The target is Plasmid stabilization protein from Flavobacteriales.

Target sequence: MKIVWEDRALSDLKNAISFIKLQSPKNAEMVLEKLIKLSESLSNMPYKFPKEPVYNRENIRFVTKWSFKIIYQVENEMIIILRIFSIHQNPDKILE

Starting antibody Fv, with heavy (HC) and light (LC) chains each numbered sequentially: VH: QVQLVESGGGVVQPGRSLRLSCAASGFTVSSYAMHWVRQAPGKGLEWVAVIGGRNGKTYSVDSVKGRFTISRDNSKNTLFLQMNSLRAEDTAVYYCAKNLYSGRLSGVMDVWGQGTTVTVSS VL: QSVLTQPPSVSAAPGQKVTISCSGSSSNIEYRTVSWYQQLPGTAPKLLIYDNNQRASGIPDRFSGSKSGTSTTLGITGLQTGDEADYYCGTLDLWYMEVVFGGGTKLTVL

Predicted structure:
């Protein structure tokens, strides 16, 4: 399966990493690597993680790492990374 | 056919401004991420900026942030690069390029224009 | 400074094979797709390879791409004098949120 990133997920990732860089560039590098690696691993058993309740569709799933919720869609032979959402934000902003 | 044609290059003094245009034909510019890439004389390719297709978000290399602005006019199917506070190191051939995939930024550039030359010298 | 590292030049005789390497990192080549571009003297770059190993339309099958870990390689077989050009690898880098190119490799066909 191919892993593709939607533009919003790239923007989410940039914003998340930019915030961490202000505190610790070393931690930002580690967080970036681990979020990318987890996202890229989703092609293995993509339905093992739970359905994302705000989207509420069987093919939209999520996995959590630290304070981040990786939201992805399983579509045809692709995994589409939709969001890298901070769990500290209002859940209603997931669909924005 | 799919084509990109740049214009607006020229010779300017440091600190001045130029606006580059990239006229697109054969596709809708707002459906694709669009890039500016420059090449200084005798040097390699340097990515400058991108505007996302649907979301319109922009990213640029740090050396031009605050000075260069990428934009588009969808009614004219045209991409722009506004270059302010020009420096000698901005001297280059400037290419516009289309992202291969509609709807996502991949960084893969399948169609390039012929380039327009910007020379910044006193 | 180039985020992606390429050798500055390679050379081989007509009919031979060359490879051009490109080295990056986990924020780019390892987890992002790689493209390769040919720039003939005095012309704009042209896409050769996308998605690591897919040839662009009209590109002959003697051009090939591969990726392993943080490295990618362009292979060119059956070298012709018309292949003499500069070659660039490119990818999206997620640390900078920028497209990055290698420094370029000049291919000379002797």

All structures and binding effects described here are computed predictions, not measurements.

## Variant 1

The replacements are HC K57->E + LC Y31->R. HC K57 grazes target S11, while LC Y31, in CDR-L1, lies against target I36, K37 and E40. If both were made, binding would probably be severely compromised. No reliable pose emerges, so neither replacement can be singled out, and the starting design remains the current lead.

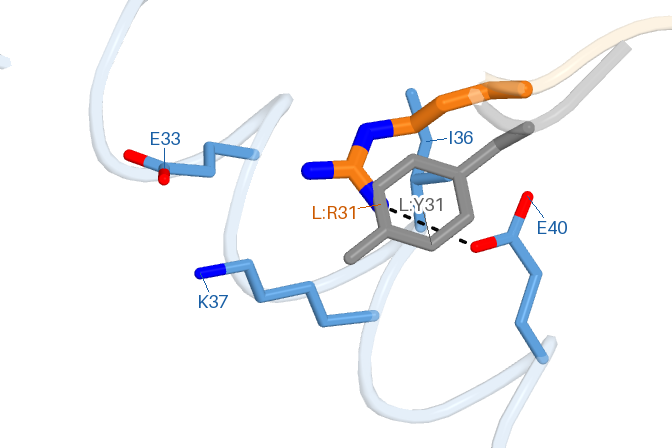
LC Y31->R is shown with the old side chain gray, the new one orange, and target E33, I36, K37 and E40 blue. The close-ups each come from a single predicted structure, whose polar contacts are dashed; some don't hold up in repeat predictions, and the text doesn't count them.

## Variant 2

In HC Y59->L + LC S26->E, the CDR-H2 tyrosine rests on target K14, and the CDR-L1 serine brushes target E33 and I36. This variant is predicted to bind far less tightly than the current lead. Its placement is uncertain. Losing an aromatic face against the lysine may matter, as may adding an acid near target E33.

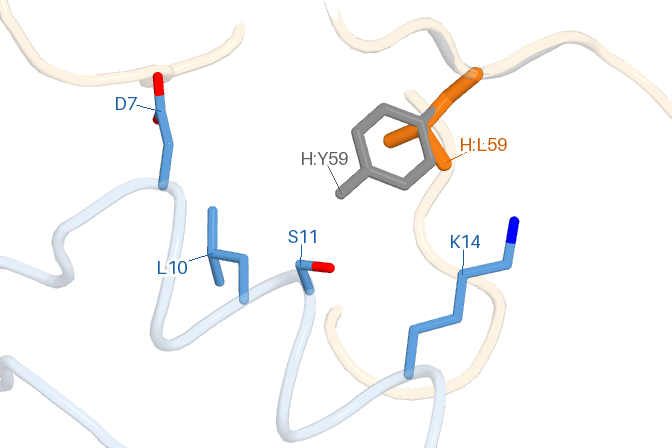
HC Y59->L is overlaid on the earlier pose, beside target D7, L10, S11 and K14.

## Variant 3

LC W95->L replaces a CDR-L3 tryptophan that touches target I17, K21, A28, E29 and L32 and has a backbone hydrogen bond with K21. If it is made, the antibody is expected to bind much worse. No dependable pose results. Leucine is hydrophobic but probably too small to span this helical surface.

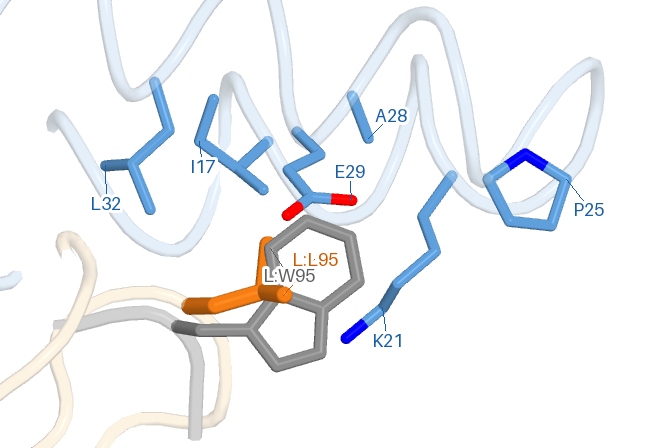
LC W95->L appears with target I17, K21, P25, A28, E29 and L32.

## Variant 4

HC G103->L adds a side chain to a CDR-H3 glycine that only skims target D7. The change badly hurts predicted binding. The complex cannot be modelled with confidence, and so slight a contact does not explain the loss. The loop may depend on glycine's small size or backbone freedom.

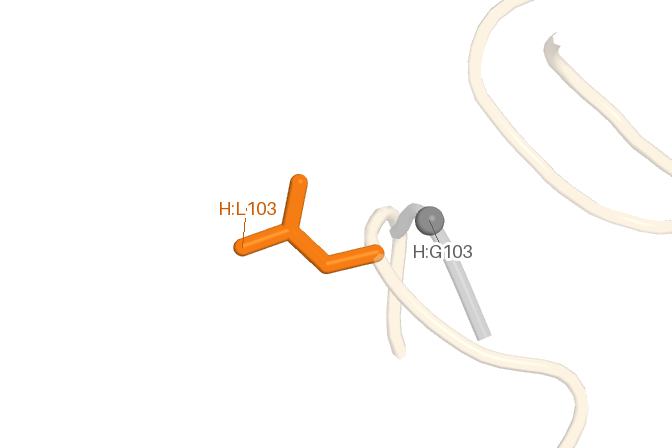
HC G103->L is shown with no target residue near enough to draw.

## Variant 5

LC W95->Q + LC M97->W alters both the tryptophan lying across the target helices and a CDR-L3 methionine that contacts target L10 and K14. Relative to the current lead, the pair sharply lowers predicted affinity. No trustworthy pose is found. Giving up the broad ring at LC 95 is a plausible cause, as in variant 3, though added bulk at LC 97 may contribute.

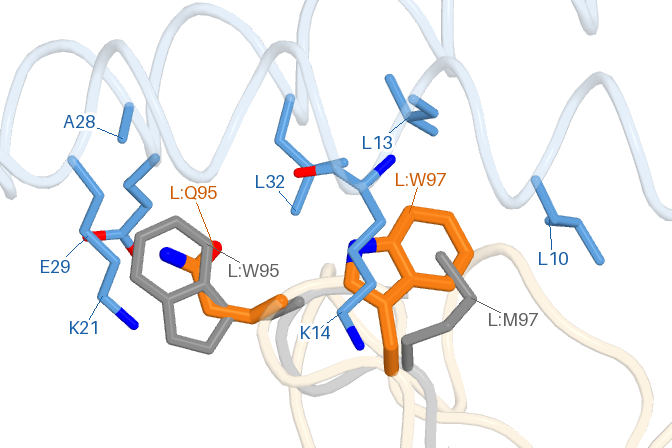
LC W95->Q + LC M97->W is drawn among target L10, L13, K14, K21, A28, E29 and L32.

## Variant 6

LC L94->F enlarges a CDR-L3 residue seated against target L13 and I36. If it were made, binding would be expected to suffer greatly. The variant has no convincing pose, perhaps because a rigid ring cannot fit the space that leucine fills.

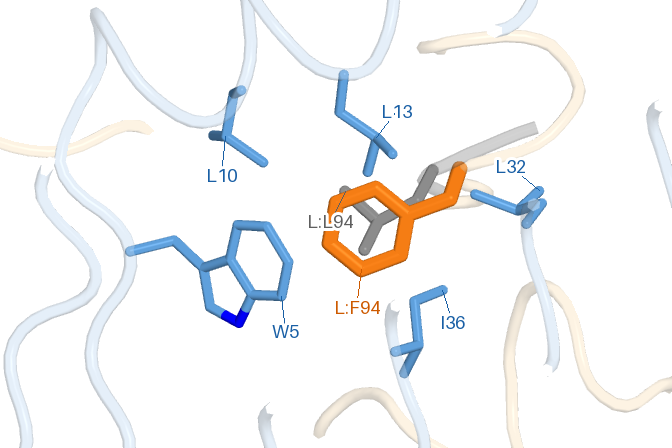
LC L94->F is shown near target W5, L10, L13, L32 and I36.

## Variant 7

LC Y31->W, still on the starting design, replaces the tyrosine lying against target I36, K37 and E40. Taken alone, it is predicted to give far tighter binding, and the variant becomes the current lead.

The tryptophan covers target L32, E33 and I36, so its larger ring probably buries more of the helix's hydrophobic face. Elsewhere, HC G103 and HC R104 gain backbone hydrogen bonds with target D7, and HC K65 no longer sits near the like charge of target K14. One replacement can thus apparently adjust how both chains sit.

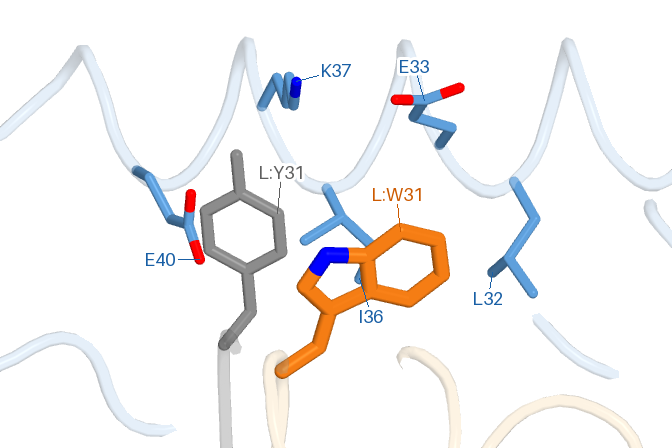
LC Y31->W appears with target L32, E33, I36, K37 and E40.

## Variant 8

In LC L92->F + LC W95->L, the CDR-L3 leucine lightly touches target L10, while the tryptophan spans the target patch from I17 to L32. The change hurts predicted binding and is not kept. LC F92 now rests on target L10, but LC L95 retains only target L32 and the backbone bond with K21. The two recently gained bonds to target D7 also disappear. Small packing gains nearby seem unable to repay these losses.

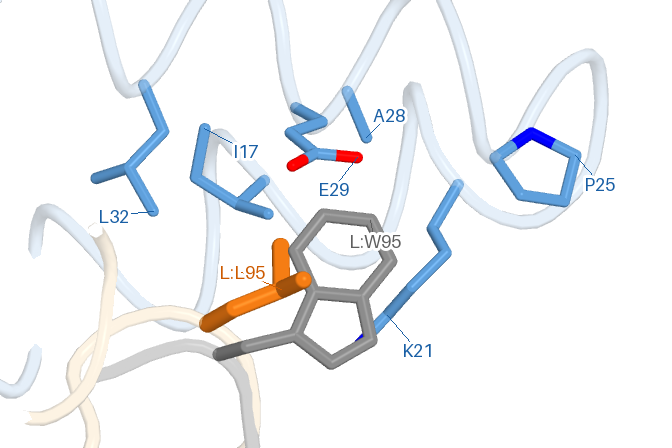
LC W95->L is drawn against target I17, K21, P25, A28, E29 and L32.

## Variant 9

LC M97->F replaces a methionine that, in the current lead, leans only on target K14. Against that baseline it raises predicted affinity and is carried forward. The phenylalanine reaches both target L10 and K14, and LC E30 gains a salt bridge with target K37, although HC R104 loses its bond to target D7. A flat, nonpolar ring probably suits the surface formed by the leucine and the lysine's aliphatic stem.

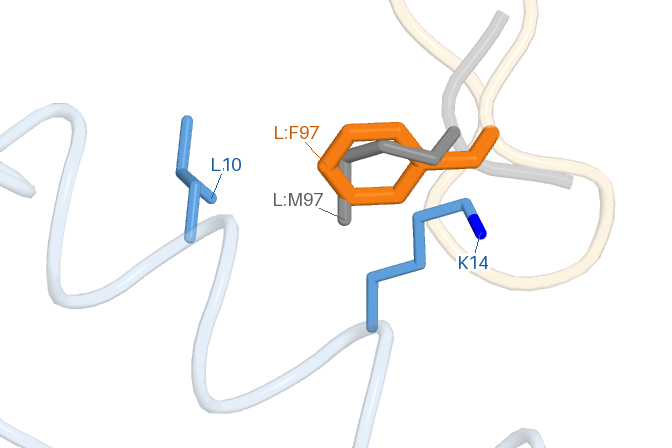
LC M97->F is shown beside target L10 and K14.

## Variant 10

HC G103->E + LC L92->K changes a glycine bonded to the backbone of target D7 and a leucine at the edge of target L10. If both were made, binding would be expected to weaken greatly. The backbone bond survives, but LC K92 finds no stable partner, LC F97 shifts from target L10 to L13, and the salt bridge to target K37 is lost. An acid beside an aspartate and a charge beside a leucine could each be unfavorable.

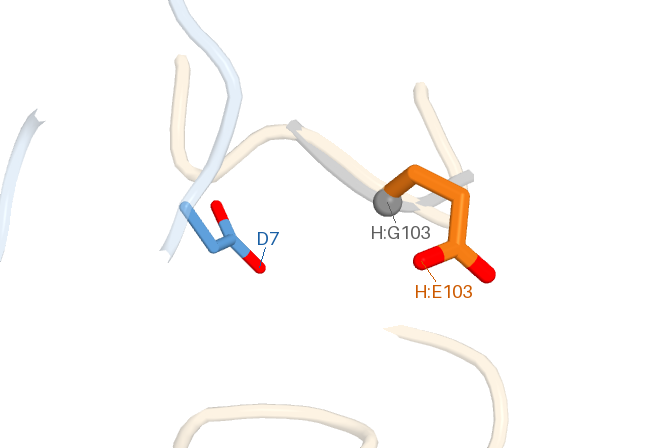
HC G103->E appears next to target D7.

## Variant 11

In HC L105->Q + LC T33->Y, the CDR-H3 leucine has a backbone hydrogen bond with target D7, and the CDR-L1 threonine makes no lasting contact. This variant is predicted to bind more tightly and becomes the current lead.

HC Q105 keeps that bond, lies against target V4, and forms two hydrogen bonds with the backbone of target W5. LC Y33 touches target K2 and I3 and bonds to the I3 backbone, while HC S106 gains bonds to target D7. Both new side chains appear to satisfy exposed backbone groups along the target's strand, and their contributions cannot be separated.

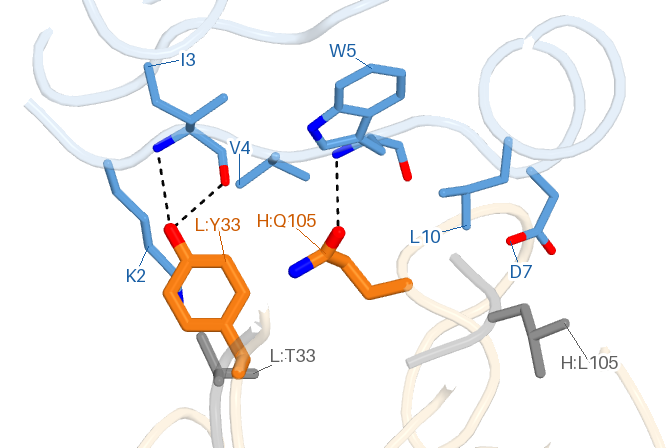
HC L105->Q + LC T33->Y is shown along target K2, I3, V4, W5, D7 and L10.

## Variant 12

HC G103->Y replaces the glycine whose backbone pairs with that of target D7. If it is made, the antibody is predicted to bind worse. The bond persists, so the contacts do not explain the decline. Together with variants 4 and 10, the result suggests that this loop position tolerates bulky side chains poorly.

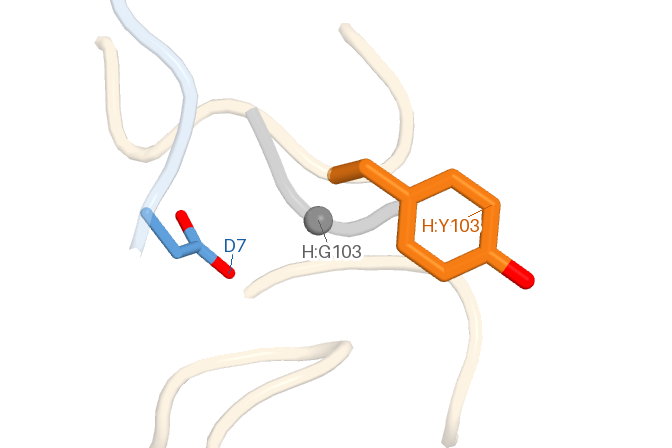
HC G103->Y is drawn with target D7.

## Variant 13

LC F97->E replaces the ring resting on target L10 and K14. The change greatly hurts predicted binding, leaving no reliable pose. Glutamate could in principle pair with the lysine, but this site seems to reward nonpolar packing more than an opposite charge.

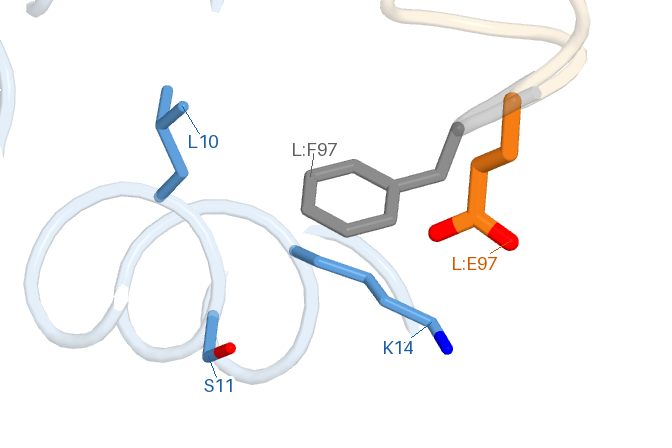
LC F97->E appears near target L10, S11 and K14.

## Variant 14

HC Q105->F + LC W31->H changes the glutamine engaging target V4, W5 and D7 and the tryptophan covering target L32, E33 and I36. With the current lead as the baseline, predicted affinity falls steeply. HC F105 keeps only its bond to target D7, while HC G103 and HC S106 lose theirs. LC H31 touches target I36 and hydrogen-bonds to E40, which probably cannot offset the combined loss of strand bonding and helix coverage.

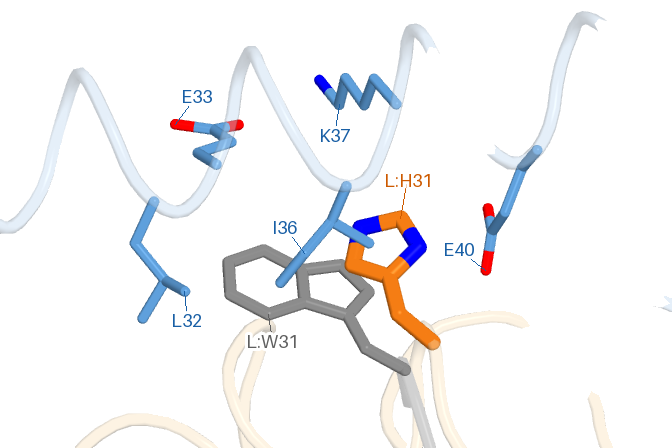
LC W31->H is shown with target L32, E33, I36, K37 and E40.

## Variant 15

In LC L94->Q + LC F97->W, the leucine sits against target L32 and I36, and the phenylalanine against target L10 and K14. The variant is expected to bind far less tightly than the current lead. LC W97 adds contact with target L13, but LC Q94 only grazes its hydrophobic neighbors. A polar amide may be ill suited there, or the larger ring may crowd the loop.

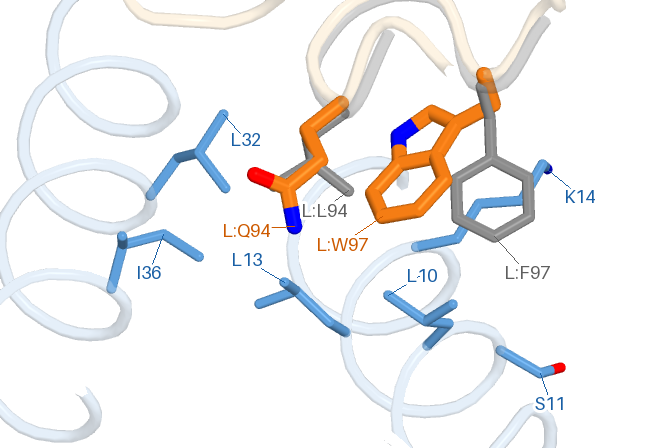
LC L94->Q + LC F97->W is drawn among target L10, S11, L13, K14, L32 and I36.

## Variant 16

LC W95->V replaces the tryptophan that now covers target I17, K21, P25, A28, E29 and L32. If it is made, the antibody is predicted to bind much worse. Valine just reaches target K21 and L32, and the backbone hydrogen bond is gone. Like leucine, it presumably lacks the area this patch requires.

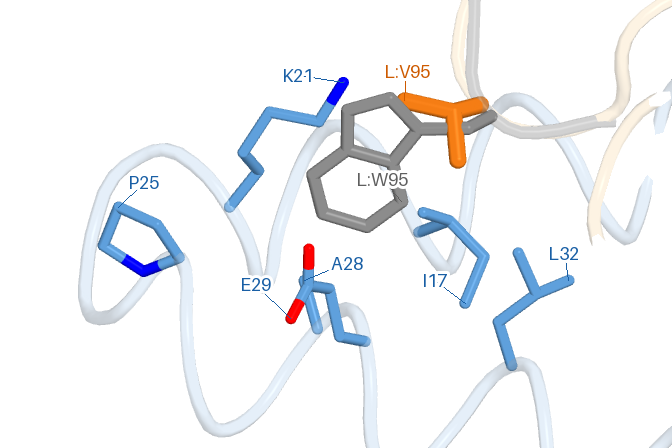
LC W95->V appears with target I17, K21, P25, A28, E29 and L32.

## Variant 17

HC R104->W replaces a CDR-H3 arginine lying against target I80. The change hurts predicted binding, so the current lead stands. HC W104 trades that contact for a backbone bond with target D7, and HC Y101 bonds to target K2. However, HC G103 loses its bond to target D7, and HC Q105, despite extra packing, loses both bonds to target W5. The ring probably pulls the loop out of alignment with the strand.

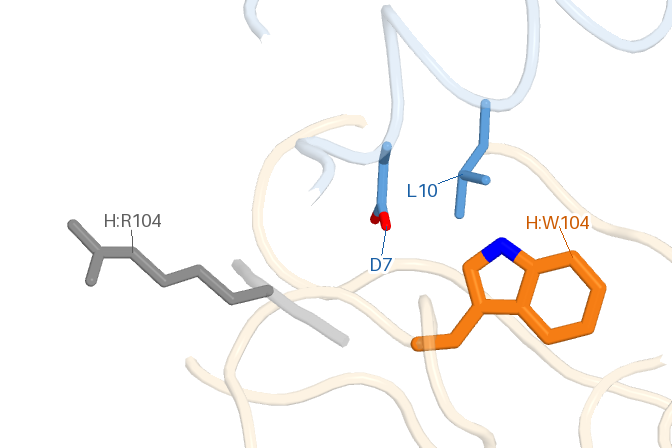
HC R104->W is shown near target D7 and L10, with the earlier binder overlaid on the new pose.

## The resulting design

Variant 11 ranks best overall. It carries HC L105->Q + LC Y31->W + LC T33->Y + LC M97->F and is predicted to bind far better than the starting design.

Final sequence: VH: QVQLVESGGGVVQPGRSLRLSCAASGFTVSSYAMHWVRQAPGKGLEWVAVIGGRNGKTYSVDSVKGRFTISRDNSKNTLFLQMNSLRAEDTAVYYCAKNLYSGRQSGVMDVWGQGTTVTVSS VL: QSVLTQPPSVSAAPGQKVTISCSGSSSNIEWRYVSWYQQLPGTAPKLLIYDNNQRASGIPDRFSGSKSGTSTTLGITGLQTGDEADYYCGTLDLWYFEVVFGGGTKLTVL

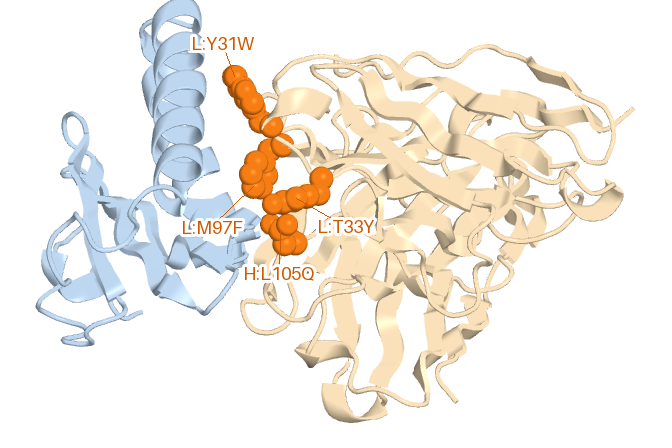
The whole final complex is shown with the target pale blue, the binder pale orange, and side chains that differ from the start as orange spheres.

On the target's helices, the predictions favor hydrophobic side chains matched in size to each site. Tryptophan at LC 95 spans the broad patch from target I17 to L32. Tryptophan at LC 31 and leucine at LC 94 cover target L32 and I36, while phenylalanine at LC 97 covers target L10 and shares K14 with HC Y59.

Along target K2 to D7, they favor hydrogen bonding, with glutamine at HC 105 and tyrosine at LC 33 together engaging the strand backbone, and HC G103 and HC S106 holding target D7. LC D51 supplies a salt bridge to target K2, and HC R104 rests on target I80.

The predictions argue against shrinking LC 95, enlarging LC 94, placing an acid at LC 97, or adding bulk at HC 103 or HC 104.